# Reshaping a nanobody against a Pseudomonas NIPSNAP protein

The surface covered by this nanobody combines a stretch of β-strand, neighbouring helices and a short loop, with hydrophobic side chains lying among charged ones. It belongs to a NIPSNAP family protein from Pseudomonas gingeri.

Target sequence: MITCHVKYVIDPYQLADFEAYSRAWIRIVERLGGTHHGYFLPSEGASNIAYCLFSFASLADYESYRHIALTDPESAALVASVMEKKFILSYERSFMRPLLP

Starting nanobody: QVQLVESGGGSVQAGGSLRLSCAASGYIFSLNVLGWFRQAPGKEREGVAALFDFFGQTYYADSVKGRFTVSLDNAKNTVYLQMNSLKPEDTALYYCAASTQWGFPDYFEKLKYYWGQGTQVTVSA

Here is the predicted structure of the unmutated complex.
């Protein structure tokens, strides 16, 4: 099992748009065979940093998901929203070994 | 870590073409941006062309639009820069670059990159 960690730098004045984006990605990842562990949004502290975590059985499964996601109509709509509204300024993706209870 | 190995540089007459290659290896699944920068003597390093992984987006500097094409061979983890209609102003050291970050134009040249050693391109008048 491999876990994808994403750190987002977001526009703190567009949190509602980021929330809608995040909810849609939870559904897309689950539909395409991943296990989504959730988004973690600003609360107290930094107002512009968010995280998400999701897992696949292997990097090969992630790679297959990625290929399908690039052509998925819901994904394309979300990309267009980010490009237009710029509520995500940057992000960084890392792959981790999960250590779970 | 990520290793980047460039090839394909050389000398060419104005109006000619070159194709640069960059093979990526190591921890490549984290990469979001893969592309090319260049640095001419006495100038700052500048972005030339890039592929953004997740969304299939491309970037081209205005000075190369319509002449240069960036592409990726996923099977070989190799990014290419096809340079056509070369001009003396394109003379530079060309660097392959890769990032685990993604960002808009405001962030594109500010991202943290892994760098290749560079390959020289020289265009004679």
């Amino acid at each position: 099992m491999i876990t994808c960690h994403v750190k987002y730098v977001i526009d703190p004045y567009q949190l509602a748009d980021f929330e809608a984006y995040s909810r849609a990605w939870i559904r897309i990842v689950e539909r395409l065979g991943g296990t989504h562990h959730g988004y973690f949004l600003p609360s107290e502290g930094a107002s512009n940093i968010a995280y998400c975590l999701f897992s696949f059985a292997s990097l090969a499964d992630y790679e297959s998901y990625r290929h399908i996601a690039l052509t998925d109509p819901e994904s394309a709509a979300l990309v267009a929203s980010v490009m237009e509204k710029k509520f995500i300024l940057s992000y960084e993706r890392s792959f981790m070994r999960p250590l779970l209870p | 870590q990520v290793q980047l190995v460039e090839s394909g540089g050389g000398s060419v007459q104005a109006g000619g073409s070159l194709r640069l290659s960059c093979a990526a290896s190591g921890y490549i699944f984290s990469l979001n941006v893969l592309g090319w920068f260049r640095q001419a003597p006495g100038k700052e390093r500048e972005g030339v062309a890039a592929l953004f992984d997740f969304f299939g987006q491309t970037y081209y500097a205005d000075s190369v639009k319509g002449r240069f094409t960036v592409s990726l061979d996923n099977a070989k983890n190799t990014v290419y820069l096809q340079m056509n209609s070369l001009k003396p102003e394109d003379t530079a050291l060309y660097y392959c670059a890769a990032s685990t970050q993604w960002g808009f134009p405001d962030y594109f040249e500010k991202l943290k990159y892994y760098w290749g050693q560079g390959t020289q391109v020289t265009v004679s008048a």

Every structure here was predicted and every binding outcome inferred from those models, with nothing measured in the lab. Residues are numbered sequentially along each chain, not by an antibody scheme.

In the starting model, the binder's CDR1 sat near target L59, E63 and F95, CDR2 reached across the helices from R66 to M83, and CDR3 ran alongside the strand from S90 to R93. Each round tested a script's choice of substitutions on the incumbent, the best design up to that point.

## Round 1: Q57S, W102A, F104V

Making Q57S, W102A and F104V together lowered predicted affinity. Binder Q57 had rested on target M83, W102 had lain along S90 and Y91, and F104 had met M83 and K86. With all three shortened, the nanobody could not be placed reliably. Lost side-chain bulk was a likely cause, though no single substitution could be blamed.

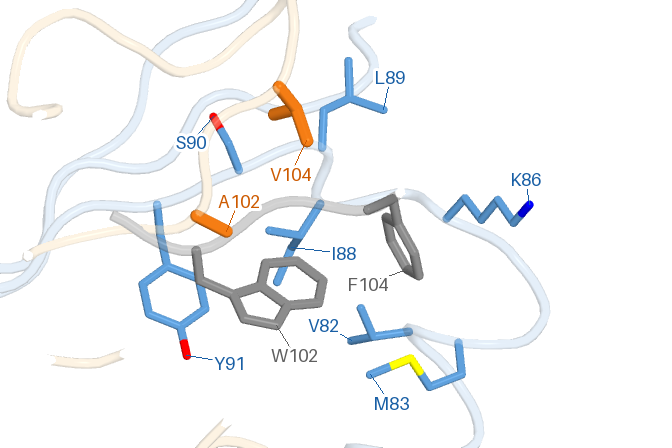
F104V and W102A, laid onto the earlier design's pose near target M83, K86 and Y91, with old side chains gray, new ones orange and target residues blue. Only one of the repeated predictions is pictured each time, with dashes for its possible hydrogen bonds; the text counts only contacts that most of the models share.

## Round 2: S30F

S30F left predicted affinity about the same. The CDR1 serine had only grazed target R93 and F95, whereas phenylalanine settled against F95. The added aromatic contact brought no clear benefit, and the incumbent stayed.

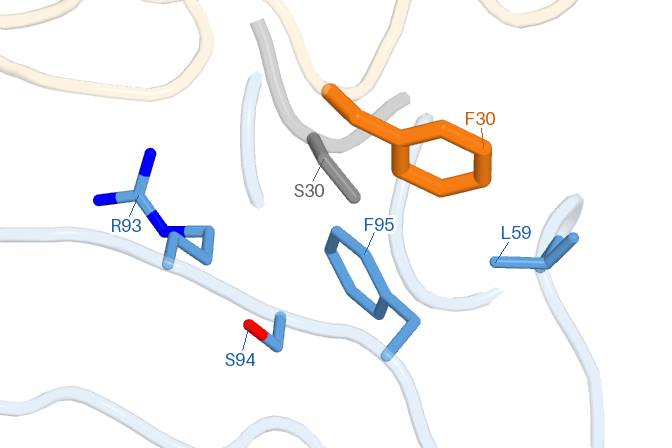
S30F near target R93, S94 and F95.

## Round 3: L31I

With L31I, predicted affinity hardly moved. Binder L31 had hydrogen-bonded to target R93 through its backbone, while isoleucine made no lasting contact. That bond appeared dispensable, but the swap offered no reason to keep it.

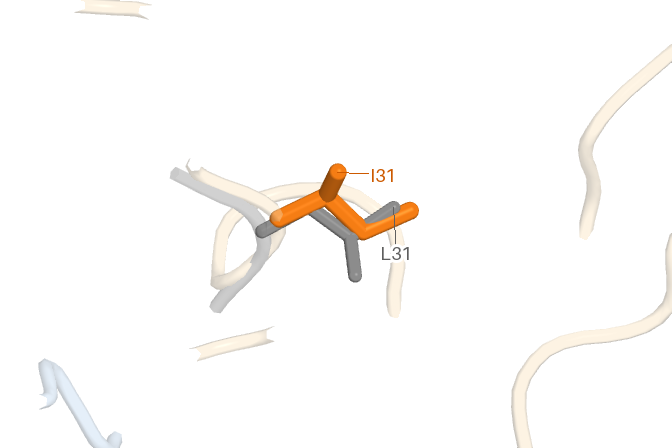
L31I, with no target residue close enough to be drawn.

## Round 4: Q57G, T100S

Q57G and T100S produced no clear change in predicted affinity. Glycine gave up the contact with target M83. Serine lost threonine's packing against target E92 but kept the hydrogen bond to it and the backbone pairing with R93. Binder F54 also reached target A69, and F104 paired its backbone with L89, perhaps offsetting the losses. Neither substitution was kept.

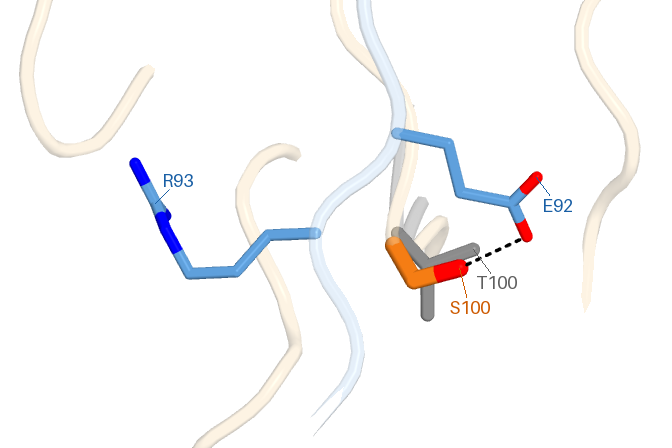
T100S beside target E92 and R93.

## Round 5: F29L, L31I, Y107F

The combination of F29L, L31I and Y107F matched the incumbent in predicted affinity. Leucine covered target L59, E63 and F95 as phenylalanine had, I31 merely brushed R93, and F107 still leaned on S90. Neither the ring at binder position 29 nor the hydroxyl at 107 seemed essential.

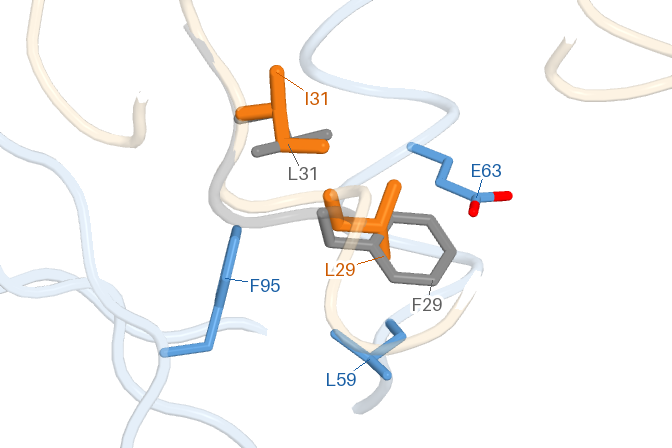
F29L and L31I, with target L59, E63 and F95.

## Round 6: N32D, G103P

Predicted affinity fell with N32D and G103P. Binder N32 had touched target Y91 and hydrogen-bonded to R93, while G103 skimmed L89 and S90. The variant had no dependable docking position. Burying a charge beside Y91 could have been costly, as could stiffening CDR3 with proline, and this round could not separate the two.

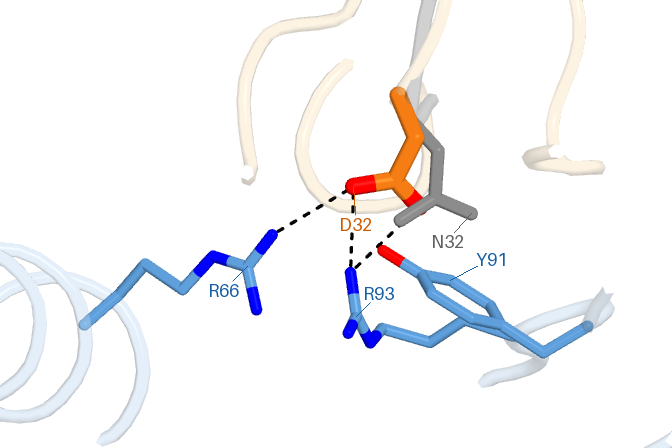
N32D near target R66, Y91 and R93.

## Round 7: S30T, T100S, Y107S

S30T, T100S and Y107S left predicted affinity roughly level. Threonine reached target F95, and S100 preserved the hydrogen bonds to E92 and R93. Binder S107 let go of target S90, and F54 drew away from R66. The tolerance for serine suggested that the ring at 107 contributed little.

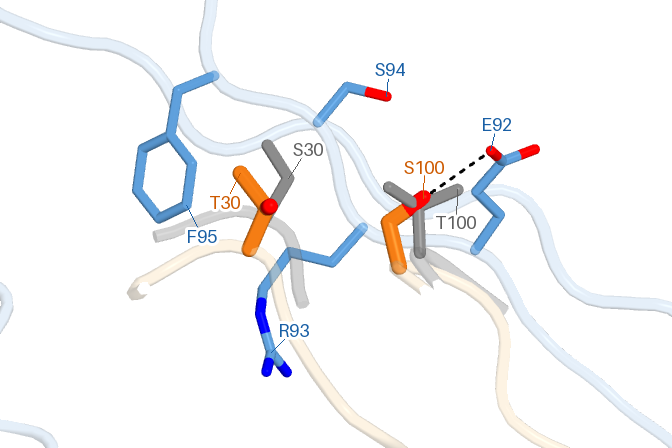
T100S and S30T, with target E92, R93 and F95.

## Round 8: F29L, S30Y

Pairing F29L with S30Y made little difference to predicted affinity. This time leucine held only target E63, losing L59 and F95, while the new tyrosine lay against F95. One contact may simply have stood in for another. The starting design remained the incumbent.

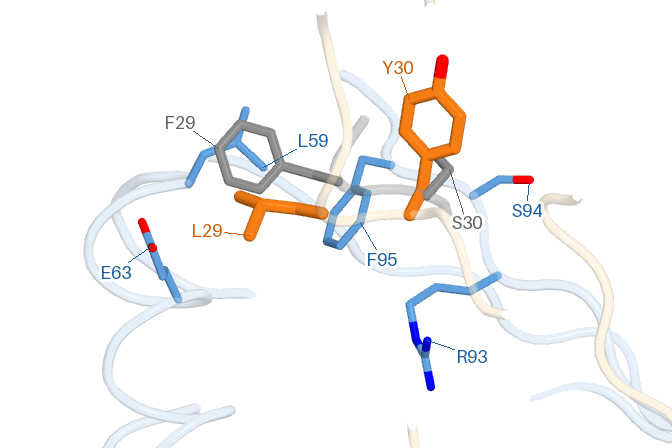
F29L and S30Y near target L59, E63 and F95.

## Round 9: F104G, Y107D

F104G with Y107D gave lower predicted affinity. These removed the binder rings that had met target M83 and K86 at one site and S90 at the other, and no trustworthy bound arrangement emerged. Because Y107S had been tolerated, losing F104 was the stronger suspect, although the new aspartate might also have hurt.

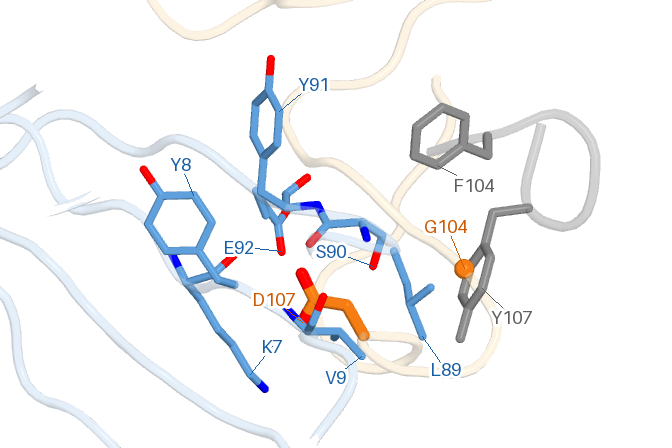
F104G and Y107D, laid onto the earlier design's pose near target L89, S90, Y91 and E92.

## Round 10: F29H

F29H raised predicted affinity. Histidine retained phenylalanine's contacts with target L59, E63 and F95, and added a hydrogen bond to E63 and a backbone hydrogen bond to R93. Binder W102 also gained contact with target I88 and L89.

A ring that can donate a hydrogen bond plausibly suited this partly acidic patch, offering something neither phenylalanine nor leucine could. The variant became the incumbent.

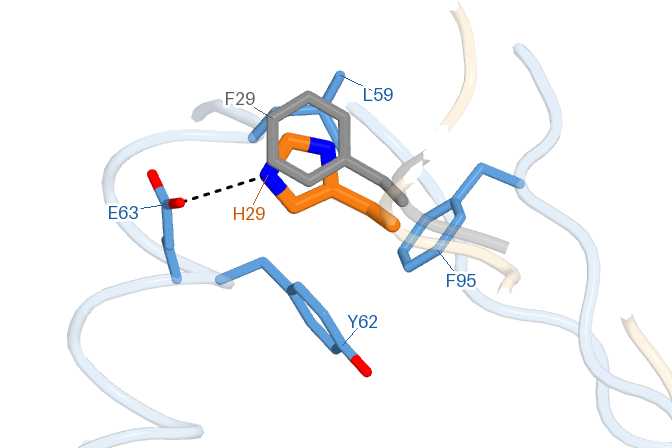
F29H among target L59, Y62, E63 and F95.

## Round 11: G103R, F104Y

Predicted affinity was higher with G103R and F104Y. Arginine lay against target S90, which glycine had scarcely reached. Tyrosine kept M83 and K86, extended to I88 and L89, and hydrogen-bonded to the I88 backbone. Elsewhere, binder S30 traded its contact with target F95 for a hydrogen bond to the R93 backbone.

Tyrosine's hydroxyl offered a plausible way to anchor the ring in the target loop, but the gain belonged to the pair. Both were carried forward.

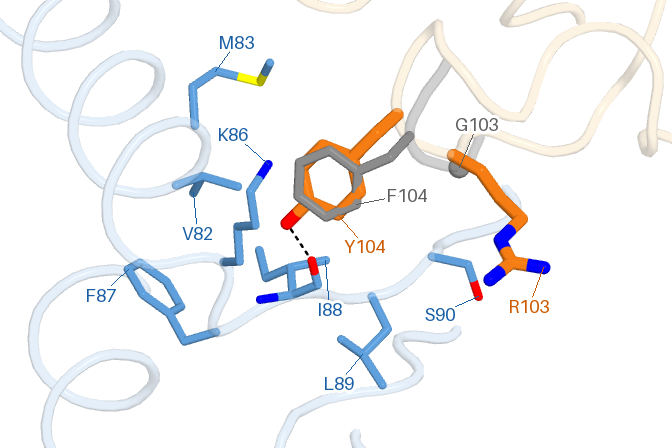
F104Y and G103R, with target M83, K86, I88, L89 and S90.

## Round 12: N32L, F54M

With N32L and F54M, predicted affinity was far higher. Leucine gave up asparagine's hydrogen bond to target R93 and nestled against Y91, E92 and R93. Methionine kept phenylalanine's contacts with target V79, V82 and Y91 but released M83. Binder D53 gained packing and a hydrogen bond with Y91, while the backbones of L31 and D53 lost bonds to R93 and R66, respectively.

Nonpolar, flexible side chains may have fitted more snugly around target Y91, though their separate contributions were unknown. Both entered the incumbent.

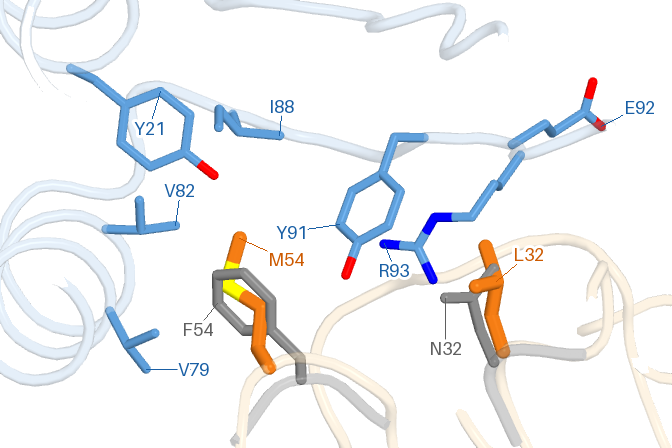
F54M and N32L, with target V79, V82, Y91, E92 and R93.

## Round 13: W102F, R103F

W102F and R103F sent predicted affinity far lower. F102 retained the backbone pairing and packing with target Y91 but lost tryptophan's contact with S90. F103 touched S90, as arginine had. The smaller ring at 102 or the greasy one at 103 may have fitted poorly, but such modest contact changes did not explain the size of the drop.

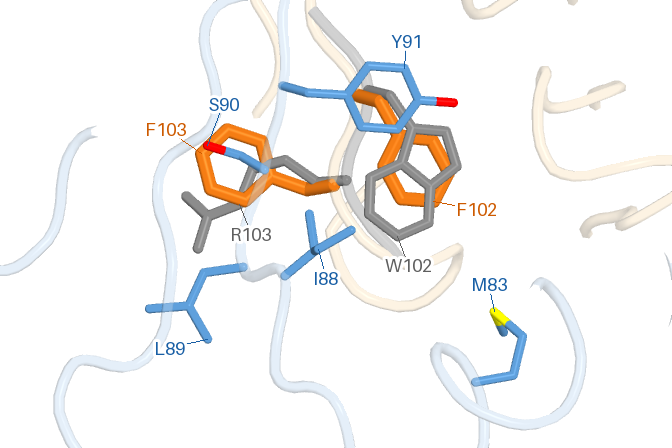
W102F and R103F along target L89, S90 and Y91.

## Round 14: Y104R

On its own, Y104R lowered predicted affinity. Arginine touched only target K86, forfeiting M83, I88, L89 and the hydrogen bond to the I88 backbone. Binder W102 picked up I88, without making good the loss. The site appeared to favor a broad ring over a positive chain next to a lysine.

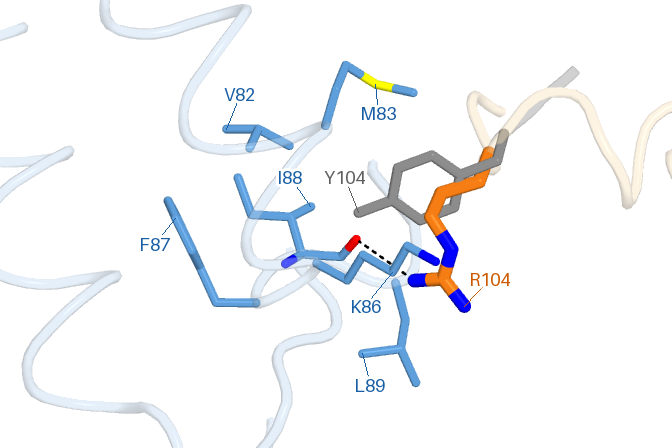
Y104R near target M83, K86, I88 and L89.

## Round 15: L32Q, D53E

Lower predicted affinity followed L32Q and D53E. Glutamine hydrogen-bonded to target Y91 and stayed against Y91 and R93, but lost E92. Binder D53 had formed salt bridges with target R66 and R93 and a hydrogen bond with Y91, whereas glutamate held no stable contact. Keeping the charge was evidently not enough to keep that network. The longer acid, the more polar residue at 32, or both could have caused the decline.

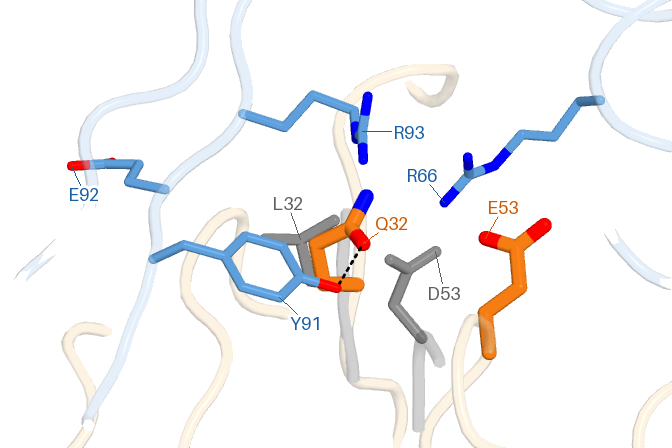
L32Q and D53E near target R66, Y91 and R93.

## Round 16: L32Y, F55E, Q101H

For L32Y, F55E and Q101H together, predicted affinity was much lower. In the incumbent, L32 lay against target Y91 through R93, F55 against R66, A69 and L70, and Q101 against E92. The variant's placement was too uncertain to read new contacts. Tyrosine may have crowded the strand, and glutamate may have suited the nonpolar helix residues poorly, but nothing isolated a cause.

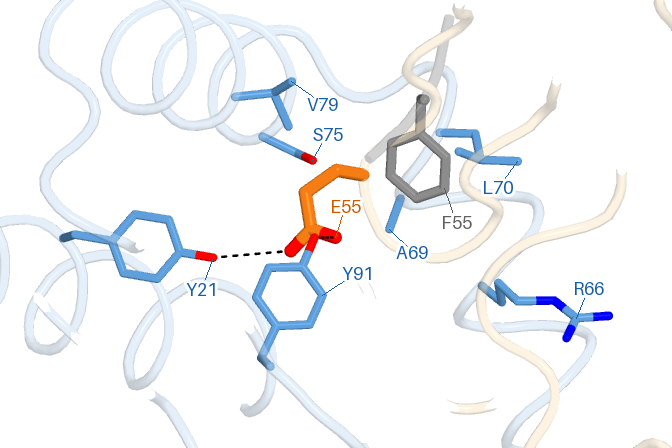
F55E near target R66, A69, L70 and V79.

## Round 17: M54G, Y104W

M54G and Y104W held predicted affinity about steady. Glycine lost most of methionine's contact with target V79, V82 and Y91. Tryptophan covered V82, M83, K86 and L89 and still hydrogen-bonded to the I88 backbone. Binder F55 shifted from target R66 and A69 toward V82 and M83. These larger neighbours may have compensated for the missing methionine. The incumbent kept M54 and Y104.

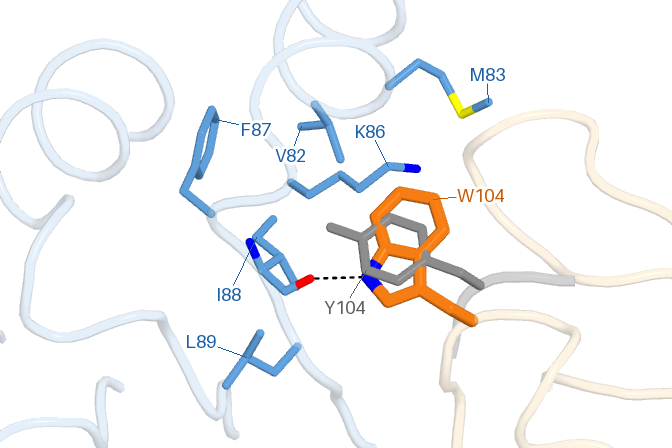
Y104W with target V82, M83, K86, I88 and L89.

## Round 18: F55I, Y104A

Predicted affinity dropped sharply with F55I and Y104A. Isoleucine kept target L70 but lost R66 and A69. Alanine only brushed L89, giving up tyrosine's broad contact and its hydrogen bond. This fitted the earlier losses whenever position 104 lacked a ring, though F55I may have shared the cost.

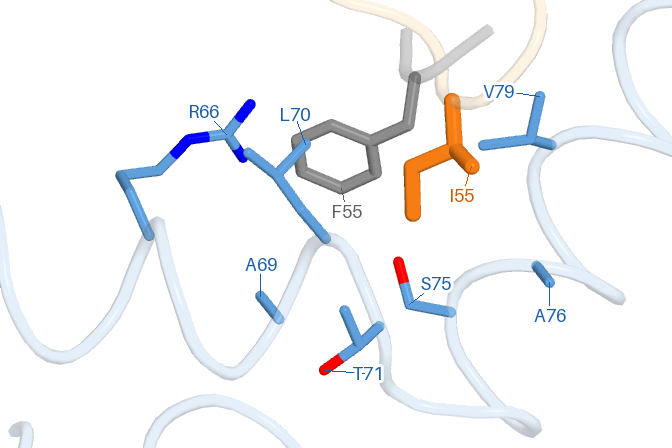
F55I near target R66, A69 and L70.

## Round 19: T100R, R103S, D106E

T100R, R103S and D106E gave higher predicted affinity. R100, like the incumbent's threonine, only skimmed target Y91 through R93. Serine exchanged arginine's contact with S90 for a hydrogen bond to the L89 backbone. E106 formed a salt bridge with target K86, where aspartate had made no lasting contact. Binder S30 returned to target F95, giving up its bond to R93.

Glutamate's extra reach and serine's small polar side chain were plausible contributors, though neither was tested alone. All three substitutions were kept.

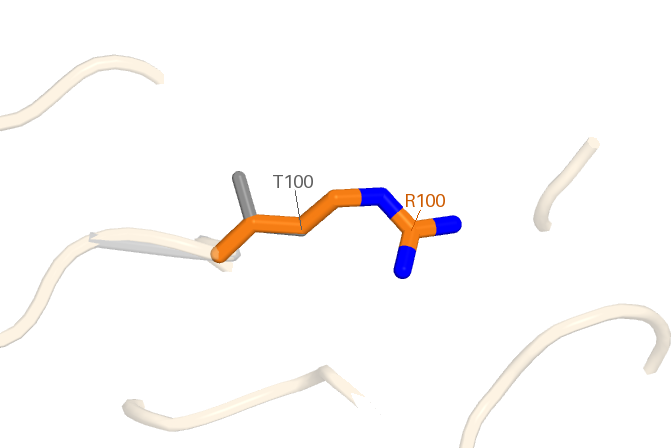
T100R, with no target residue close enough to be drawn.

## The best design

The round 19 variant was the best overall, with a confidently modelled interface and far higher predicted affinity than the start. It carried F29H, N32L, F54M, T100R, G103S, F104Y and D106E.

Final nanobody: QVQLVESGGGSVQAGGSLRLSCAASGYIHSLLVLGWFRQAPGKEREGVAALFDMFGQTYYADSVKGRFTVSLDNAKNTVYLQMNSLKPEDTALYYCAASRQWSYPEYFEKLKYYWGQGTQVTVSA

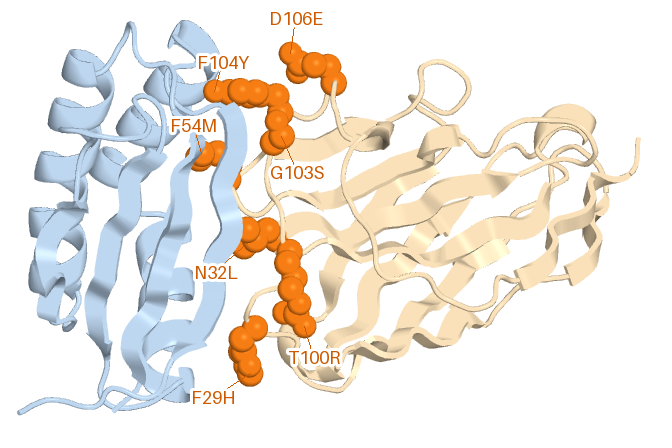
The whole final complex, with the target pale blue, the binder pale orange and side chains that differ from the start as orange spheres.

## What this target wants

The predictions favored a binder that gripped the strand around target Y91 and the loop beside it. Binder position 104 did best with a ring that could donate a hydrogen bond to the I88 backbone, either tyrosine or tryptophan. Histidine at 29 suited the mixed patch of target L59, E63 and F95, and was the only gain traced to a single substitution.

Support for other positions came from combinations. The models favored leucine at 32 against target Y91, a short acid at 53 between R66 and R93, tryptophan at 102 along the strand, and phenylalanine at 55 on the helices. Methionine at 54 fitted beside target V79 and V82 but appeared replaceable. Serine at 103 and glutamate at 106 added polar links to the L89 backbone and K86. Binder positions 30, 31, 57, 100 and 107 tolerated some variation.

The predictions argued against small or positively charged residues at 104. With less certainty, they also disfavored replacing W102 or F55, lengthening D53, putting proline or phenylalanine at 103, and placing a polar or bulky residue at 32.